# Editing a minibinder against an AMMECR1 domain

The surface this binder covers is a patch of strands, bordered by loops and the side of a helix, where hydrophobic and charged side chains mingle. It belongs to an AMMECR1 domain-containing protein from unclassified Candidatus Gracilibacteria.

The target sequence: MISIAKQVIEYFAKTGKKISIIDLKIDDKTMINEKINCFVTVYLKGEVRGSAGNIKELKDNAIEEIIENTIAAISKDARFQPVSPAEANELKIRIDKISDRTLLKDKSIKTLDPTKVGVIAIKNSYEKMACILPNINPKLLSGEDFINVLKEKLQEPKFNENEYIIYEIKTEVFTSY

The starting minibinder, 65 residues long: MRRRRPSAPLSKALERLVLKFLASPPEEDDDTWEFDPDSPLAKELKGVTKEQFKRAYRRFLHVRS

Predicted starting complex, target first:
Amino acid sequence: MISIAKQVIEYFAKTGKKISIIDLKIDDKTMINEKINCFVTVYLKGEVRGSAGNIKELKDNAIEEIIENTIAAISKDARFQPVSPAEANELKIRIDKISDRTLLKDKSIKTLDPTKVGVIAIKNSYEKMACILPNINPKLLSGEDFINVLKEKLQEPKFNENEYIIYEIKTEVFTSY
Amino acid sequence: MRRRRPSAPLSKALERLVLKFLASPPEEDDDTWEFDPDSPLAKELKGVTKEQFKRAYRRFLHVRS
């Protein structure tokens, strides 16, 4: 997974174009038949530089999902300008493969451990959402920290869980570092 | 393709459709999600392609650290 993302970043930084599957060096070709949901996060000098993912399948195989999510992470994260060619070789890469997504029922986000699980919050009106990956930030240590981050991400000074559809997520993590 | 009378901005209705899709539970059978052109919301979005839906979808999924 990491090797694919590195090749995508390098090619996109040099050309501005999406690399074709045919031009990828793929050690594990069984990924062509595998379907995944994943998030690609890139870091520059220890800070998040971009992220993107999918929680429901949009592509026929894992390789296409990684290609699309990597390009989105480096060029379509509205918080940041697109990654420049000069930055491309300095990026550290994290890929989260979603292994479980379960509706949170009969308990509060406050009971969750951010070092072990993440959350997806989608407003019942279907107007906004937020996603927090498991163990993504060393300052995120309690369920109360989840609430504080969600208030900011959702622009909800008073976050009411009853107005949201909440999923707990688990991921398998791959890193370039 | 016909008598198009957009009553609301296409991107707003498309965004709600995307988030409604994302909010649904994991499928018991996960063999495919298919854009349903006959759903009530999709009928209001006449002319929306699967590719337009996919582009809108990717705008909502980024991680803040």

Initially, the binder's first helix lies against target Tyr126, the following loop meets target Lys56 and Arg101, and the third helix covers target Leu58. A script makes each mutant from the best design so far, the incumbent. All structures and outcomes here are computed predictions, untested by experiment.

1. Good or bad for binding: Ala23 to Glu with Ser65 to Val? Very bad, by prediction, and the incumbent stays. Binder Ala23 rests on target Ile122 and Tyr126, whereas Ser65 only grazes the target. The mutant cannot be placed reliably. A charge may fit poorly in alanine's snug spot, though neither edit is tested alone.

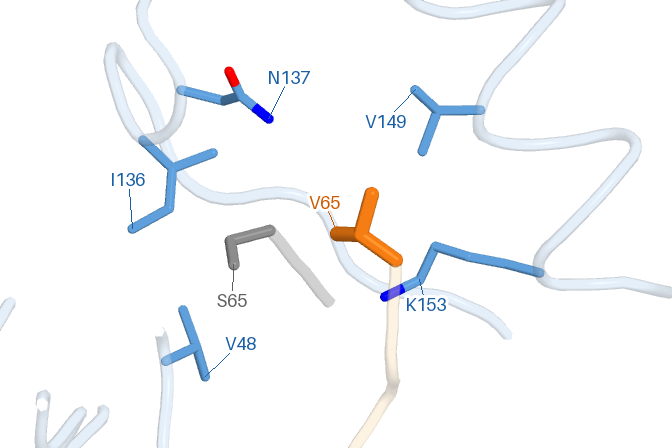
Ser65 to Val, with the old side chain gray, the new one orange, and target residues including Ile136 and Lys153 blue. In every panel, a dashed line is a polar contact in that particular model; only those that persist from model to model count as bonds in the text.

2. After Asp30 to Phe and Arg64 to Pro, does predicted binding go down? No, it goes up, and both edits carry forward. The old residues hardly reach the target. Now Phe30 lies against target Glu57 and Leu58, and Pro64 against target Phe39, Ser51, Cys131 and Leu133. Nonpolar rings plausibly suit these partly greasy patches better than charges do.

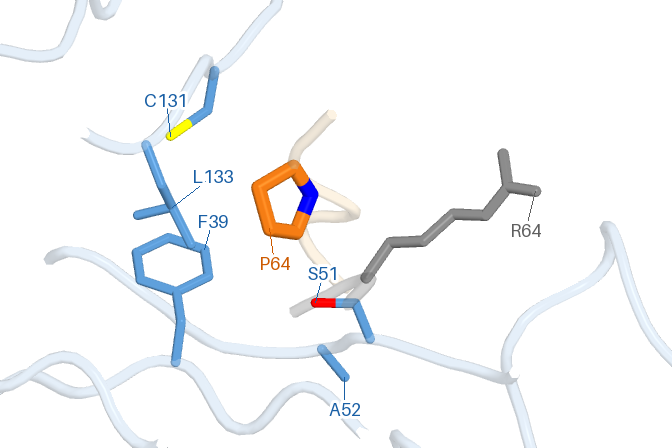
Arg64 to Pro beside target Phe39, Ser51, Cys131 and Leu133.

3. Do Pro26 to Tyr and Phe30 to Trp make the binder less effective? Yes, far less in the prediction. In the incumbent, Pro26 leans on target Arg101, and Phe30 on target Glu57 and Leu58. No trustworthy pose emerges for the mutant, so added bulk or lost loop stiffness is only a guess at the cause.

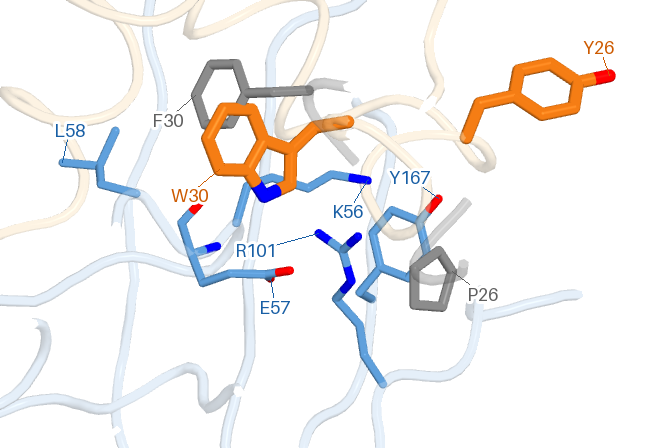
Pro26 to Tyr and Phe30 to Trp near target Glu57, Leu58 and Arg101.

4. Is Leu61 to Gly good or bad for binding? Good, as modelled, and this becomes the incumbent. At the end of the binder's third helix, the leucine by now only brushes target Gly53 and Ala72, and glycine makes little contact either. However, binder Ser65 gains packing against target Phe39 and Cys131, and binder Pro26 against target Tyr167. Glycine may let the tail settle more comfortably.

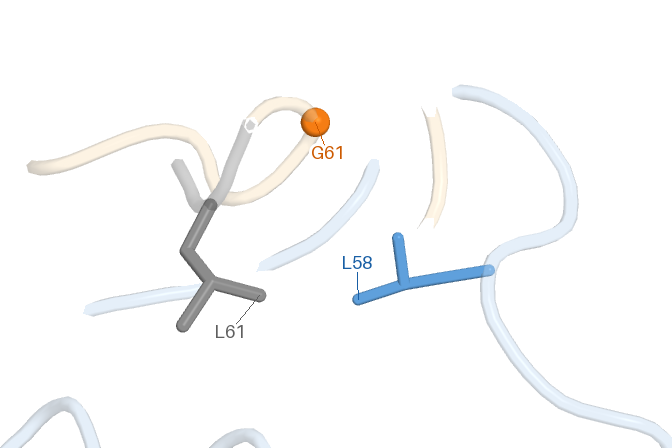
Leu61 to Gly beside target Leu58.

5. Does binding fall after Tyr57 to Arg and Val63 to Phe? Yes, it is predicted to fall sharply. Binder Tyr57 hydrogen-bonds to the backbone of target Lys56 and Glu57, while arginine keeps only the packing against target Leu58. Phe63 retains valine's backbone bond to target Gly53 and contact with Met129, but loses target Phe39 and Ile55. Either edit could be responsible.

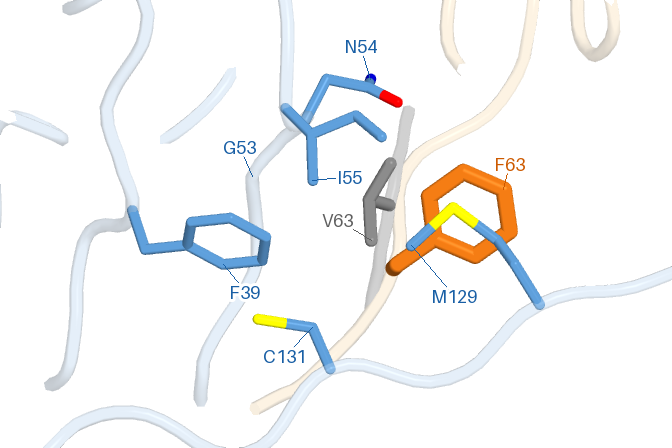
Val63 to Phe among target Phe39, Gly53, Ile55 and Met129.

6. Does Ser65 to Thr leave the binder less effective? No, predicted binding is about equal, so serine stays. The binder's last residue keeps target Phe39, gives up packing against target Cys131 and Leu133, and hydrogen-bonds to target Ser51 and Lys153 instead of Arg79. The gains and losses seem to cancel.

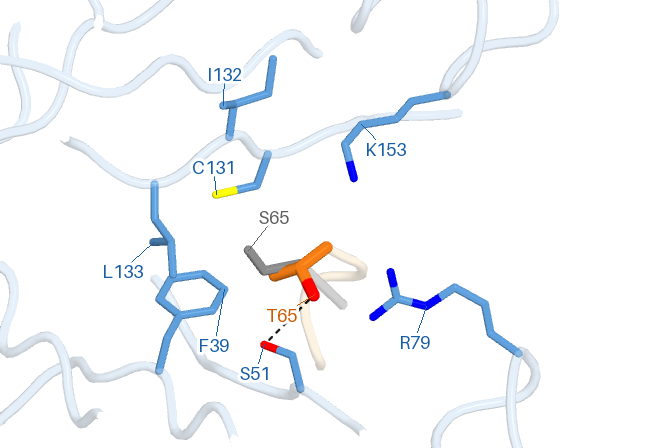
Ser65 to Thr near target Phe39, Ser51, Arg79 and Lys153.

7. Good or bad for binding: Ser24 to Phe? Bad, by a large computed margin. Just past the first helix, binder Ser24 bonds through its backbone to target Lys56, Arg101 and Tyr167, and through its side chain to Lys56. Phenylalanine loses all of this and merely skims Tyr167. The ring probably keeps the loop from sitting close.

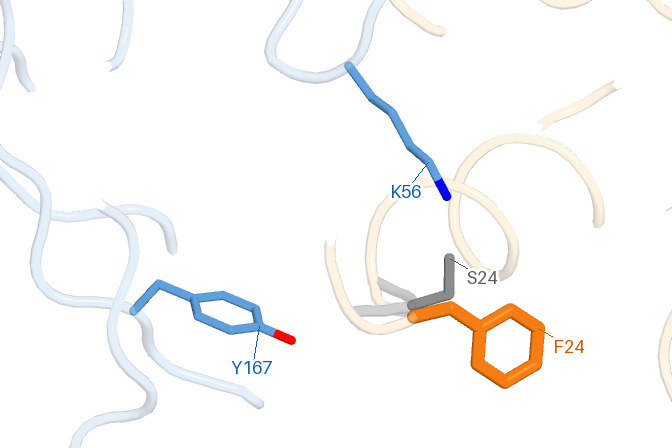
Ser24 to Phe with target Lys56 and Tyr167.

8. With Ala23 to Leu and Val63 to Ile, does binding drop? Yes, the predicted drop is steep. Binder Ala23 sits against target Ile122, and binder Val63 against target Phe39, Ile55 and Met129; the mutant's placement is too uncertain to read. Both mutants that enlarge Ala23 fare badly, suggesting tight space, although each carries another edit.

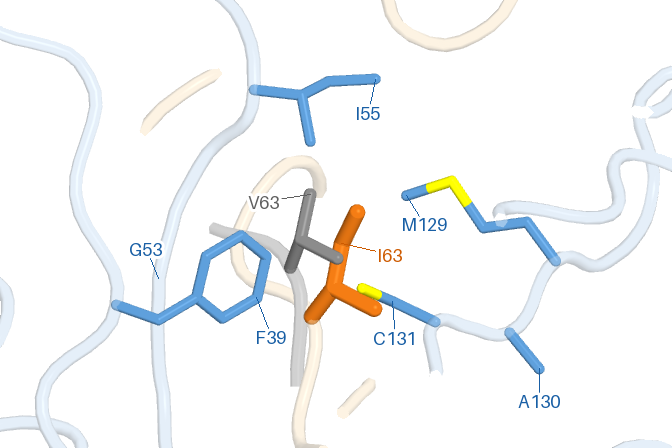
Val63 to Ile among target Phe39, Ile55 and Met129.

9. Does His62 to Asn render the binder less effective? Yes, it is expected to bind less well. In the binder's tail, histidine nestles against target Leu58 and Ala72. Asparagine makes only glancing contacts there, perhaps because it is too small to cover that surface.

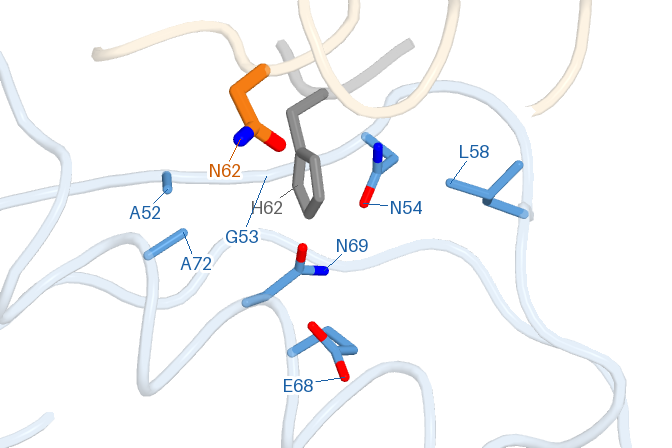
His62 to Asn near target Leu58, Asn69 and Ala72.

10. Are Tyr57 to Glu and Pro64 to Val good or bad for binding? Bad, the prediction says. Glutamate loses the tyrosine's hydrogen bonds and packing along target Lys56 to Leu58, while binder position 64 makes only light contact before and after. The pose shifts, and target Gly53 pairs with binder Gly61 instead of Val63. Losing the tyrosine looks the likelier cause.

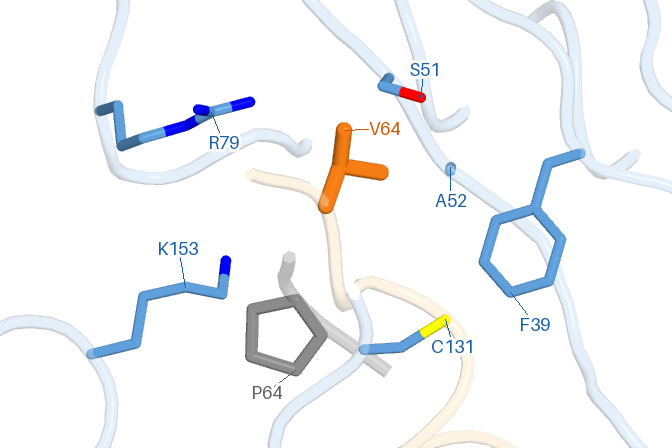
Pro64 to Val near target Arg79, Cys131 and Lys153.

11. After Phe21 to Tyr and Ser24 to Tyr, does binding go down? Yes, far down in the model. Binder Tyr21 keeps its packing against target Lys56 and adds a backbone bond to it. Of the serine's network, however, Tyr24 keeps only the backbone bond to that lysine. Again, a ring seems ill suited to position 24.

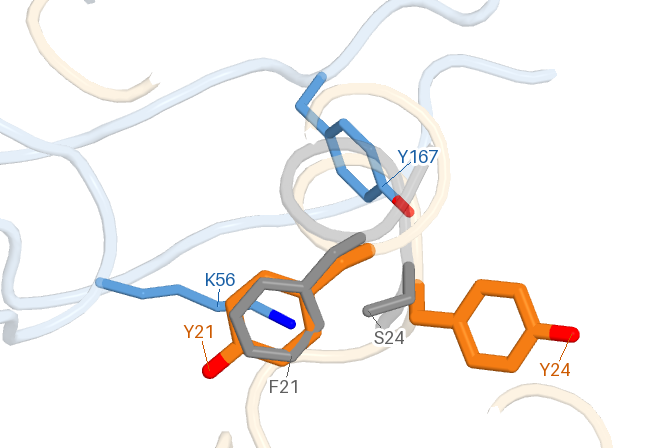
Phe21 to Tyr and Ser24 to Tyr with target Lys56 and Tyr167.

12. Do His62 to Arg and Val63 to Phe make the binder less effective? No, it is predicted to be more effective, and both edits join the incumbent. Arg62 keeps target Leu58 and reaches along the target helix, forming a salt bridge with Glu65, hydrogen-bonding to Asn69 and lying against Glu68. Phe63 keeps valine's partners. A long cation beside acidic residues is the likely gain, though it is not isolated. With Phe63 tolerated here, suspicion in mutant 5 falls on Tyr57 to Arg.

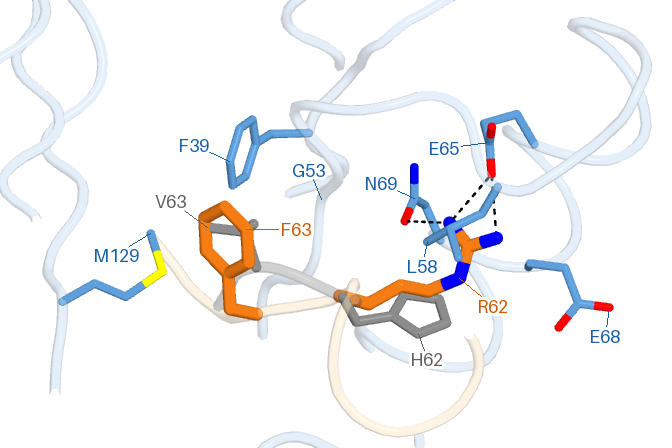
His62 to Arg and Val63 to Phe with target Phe39, Glu65, Asn69 and Met129.

13. Good or bad for binding: Leu19 to Arg with Glu28 to Ile? Very bad, as computed. In the first helix, Arg19 keeps leucine's contacts and adds hydrogen bonds to the backbone of target Tyr126 and Glu127. In the loop, Ile28 loses the backbone bond to target Lys56, and nearby binder residues lose contacts with target Ile122, Tyr167 and Arg101. The loop may be unsettled.

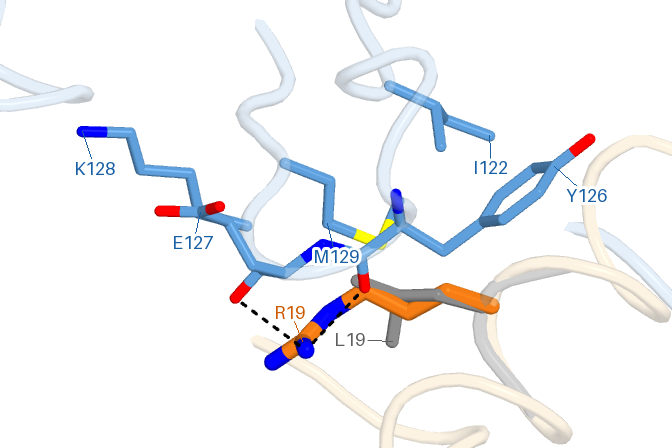
Leu19 to Arg beside target Tyr126, Glu127, Lys128 and Met129.

14. Does binding decline after Leu45 to Val and Ser65 to His? No, it is predicted to stay about level, and neither edit is kept. Binder position 45, in the second helix, has no lasting target contact either way. His65 adds packing against target Ile136 and hydrogen bonds to target Thr41 and Arg79. The contacts do not explain why this brings no benefit.

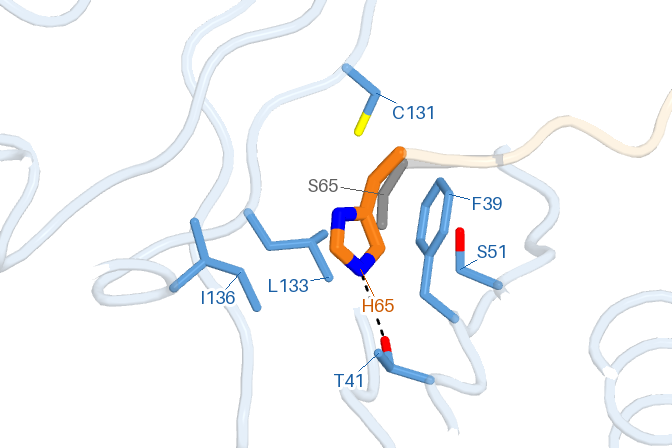
Ser65 to His near target Phe39, Thr41 and Ile136.

15. Does Pro26 to Val leave the binder less effective? Yes, modelled binding weakens. Proline's packing against target Arg101 gives way to a backbone bond to target Lys56. Despite some new contacts nearby, binder Ser24 and Pro25 lose hydrogen bonds to the target. Proline's rigidity probably helps hold these neighbours in place.

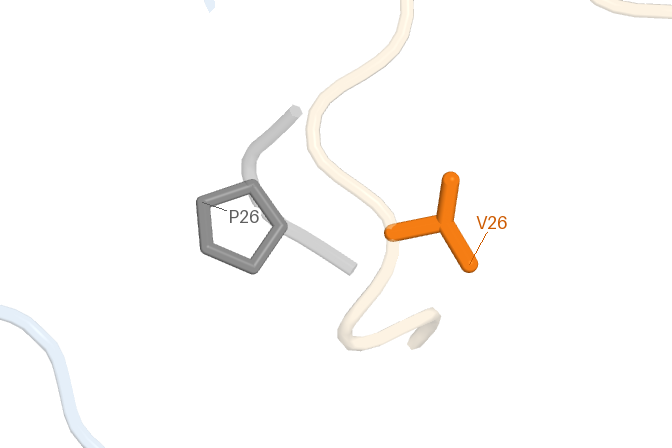
A close view of Pro26 to Val.

16. Is Glu28 to Gly good or bad for binding? Bad, according to the prediction. Glycine preserves the backbone bond to target Lys56, but binder Ser24 loses its own backbone bond to that lysine. Glutamate may support the loop's shape or complement the nearby positive charge.

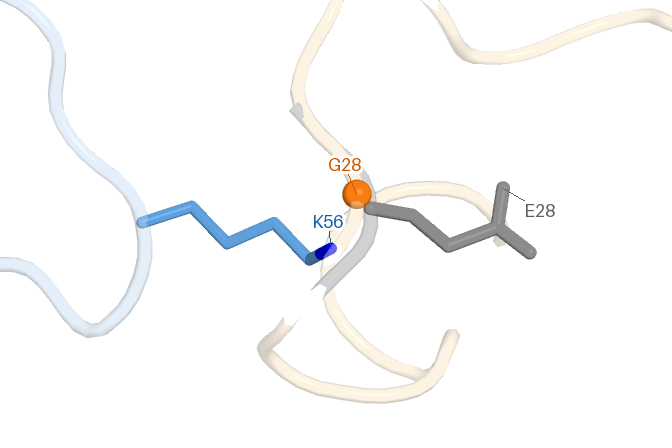
Glu28 to Gly beside target Lys56.

17. After Leu19 to Arg alone, does binding go down? No, predicted binding stays roughly level, so leucine remains. Arginine again bonds to the backbone of target Tyr126 and Glu127 and reaches target Met129, without evident benefit. This points to Glu28 to Ile as the damaging edit in mutant 13.

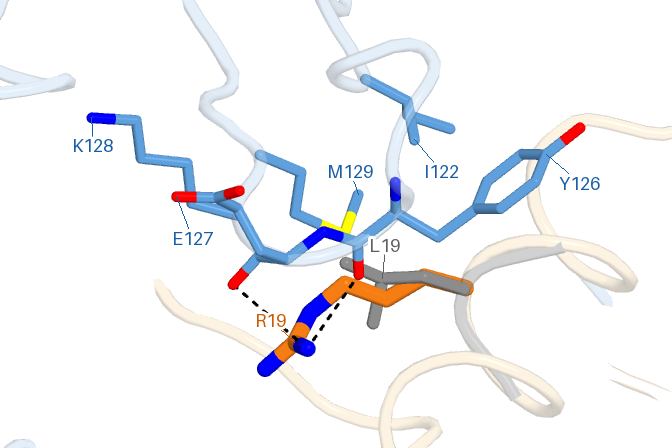
Leu19 to Arg near target Ile122, Tyr126, Glu127 and Met129.

The best design is mutant 12, predicted to bind far better than the start. It carries Asp30 to Phe, Leu61 to Gly, His62 to Arg, Val63 to Phe and Arg64 to Pro.

Its sequence: MRRRRPSAPLSKALERLVLKFLASPPEEDFDTWEFDPDSPLAKELKGVTKEQFKRAYRRFGRFPS

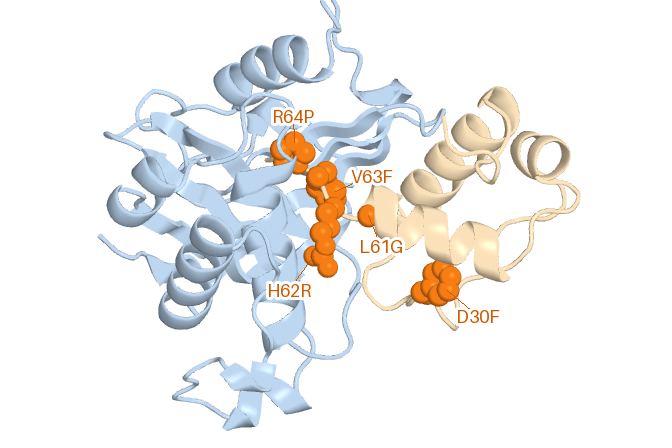
The whole final complex, with the target pale blue, the binder pale orange, and side chains that differ from the start as orange spheres.

So what does this target want? The predictions favor a close-fitting binder loop against target Lys56, Arg101 and Tyr167, with small, polar Ser24, rigid Pro26, Glu28 and probably a tiny residue at 23. They also favor keeping binder Tyr57, whose ring and hydroxyl engage the target loop around Lys56.

Toward the binder's tail, they favor glycine at 61, a long positive side chain at 62 facing target Glu65, and a hydrophobic residue at 63 whose backbone pairs with target Gly53. Nonpolar Phe30 and Pro64 help when introduced together. Binder positions 19 and 65 tolerate some change, but extra contacts there bring no predicted gain.

Above all, the predictions favor avoiding aromatic rings at binder position 24 and, on the evidence of paired edits, larger residues at 23, isoleucine at 28 and either charge in place of Tyr57.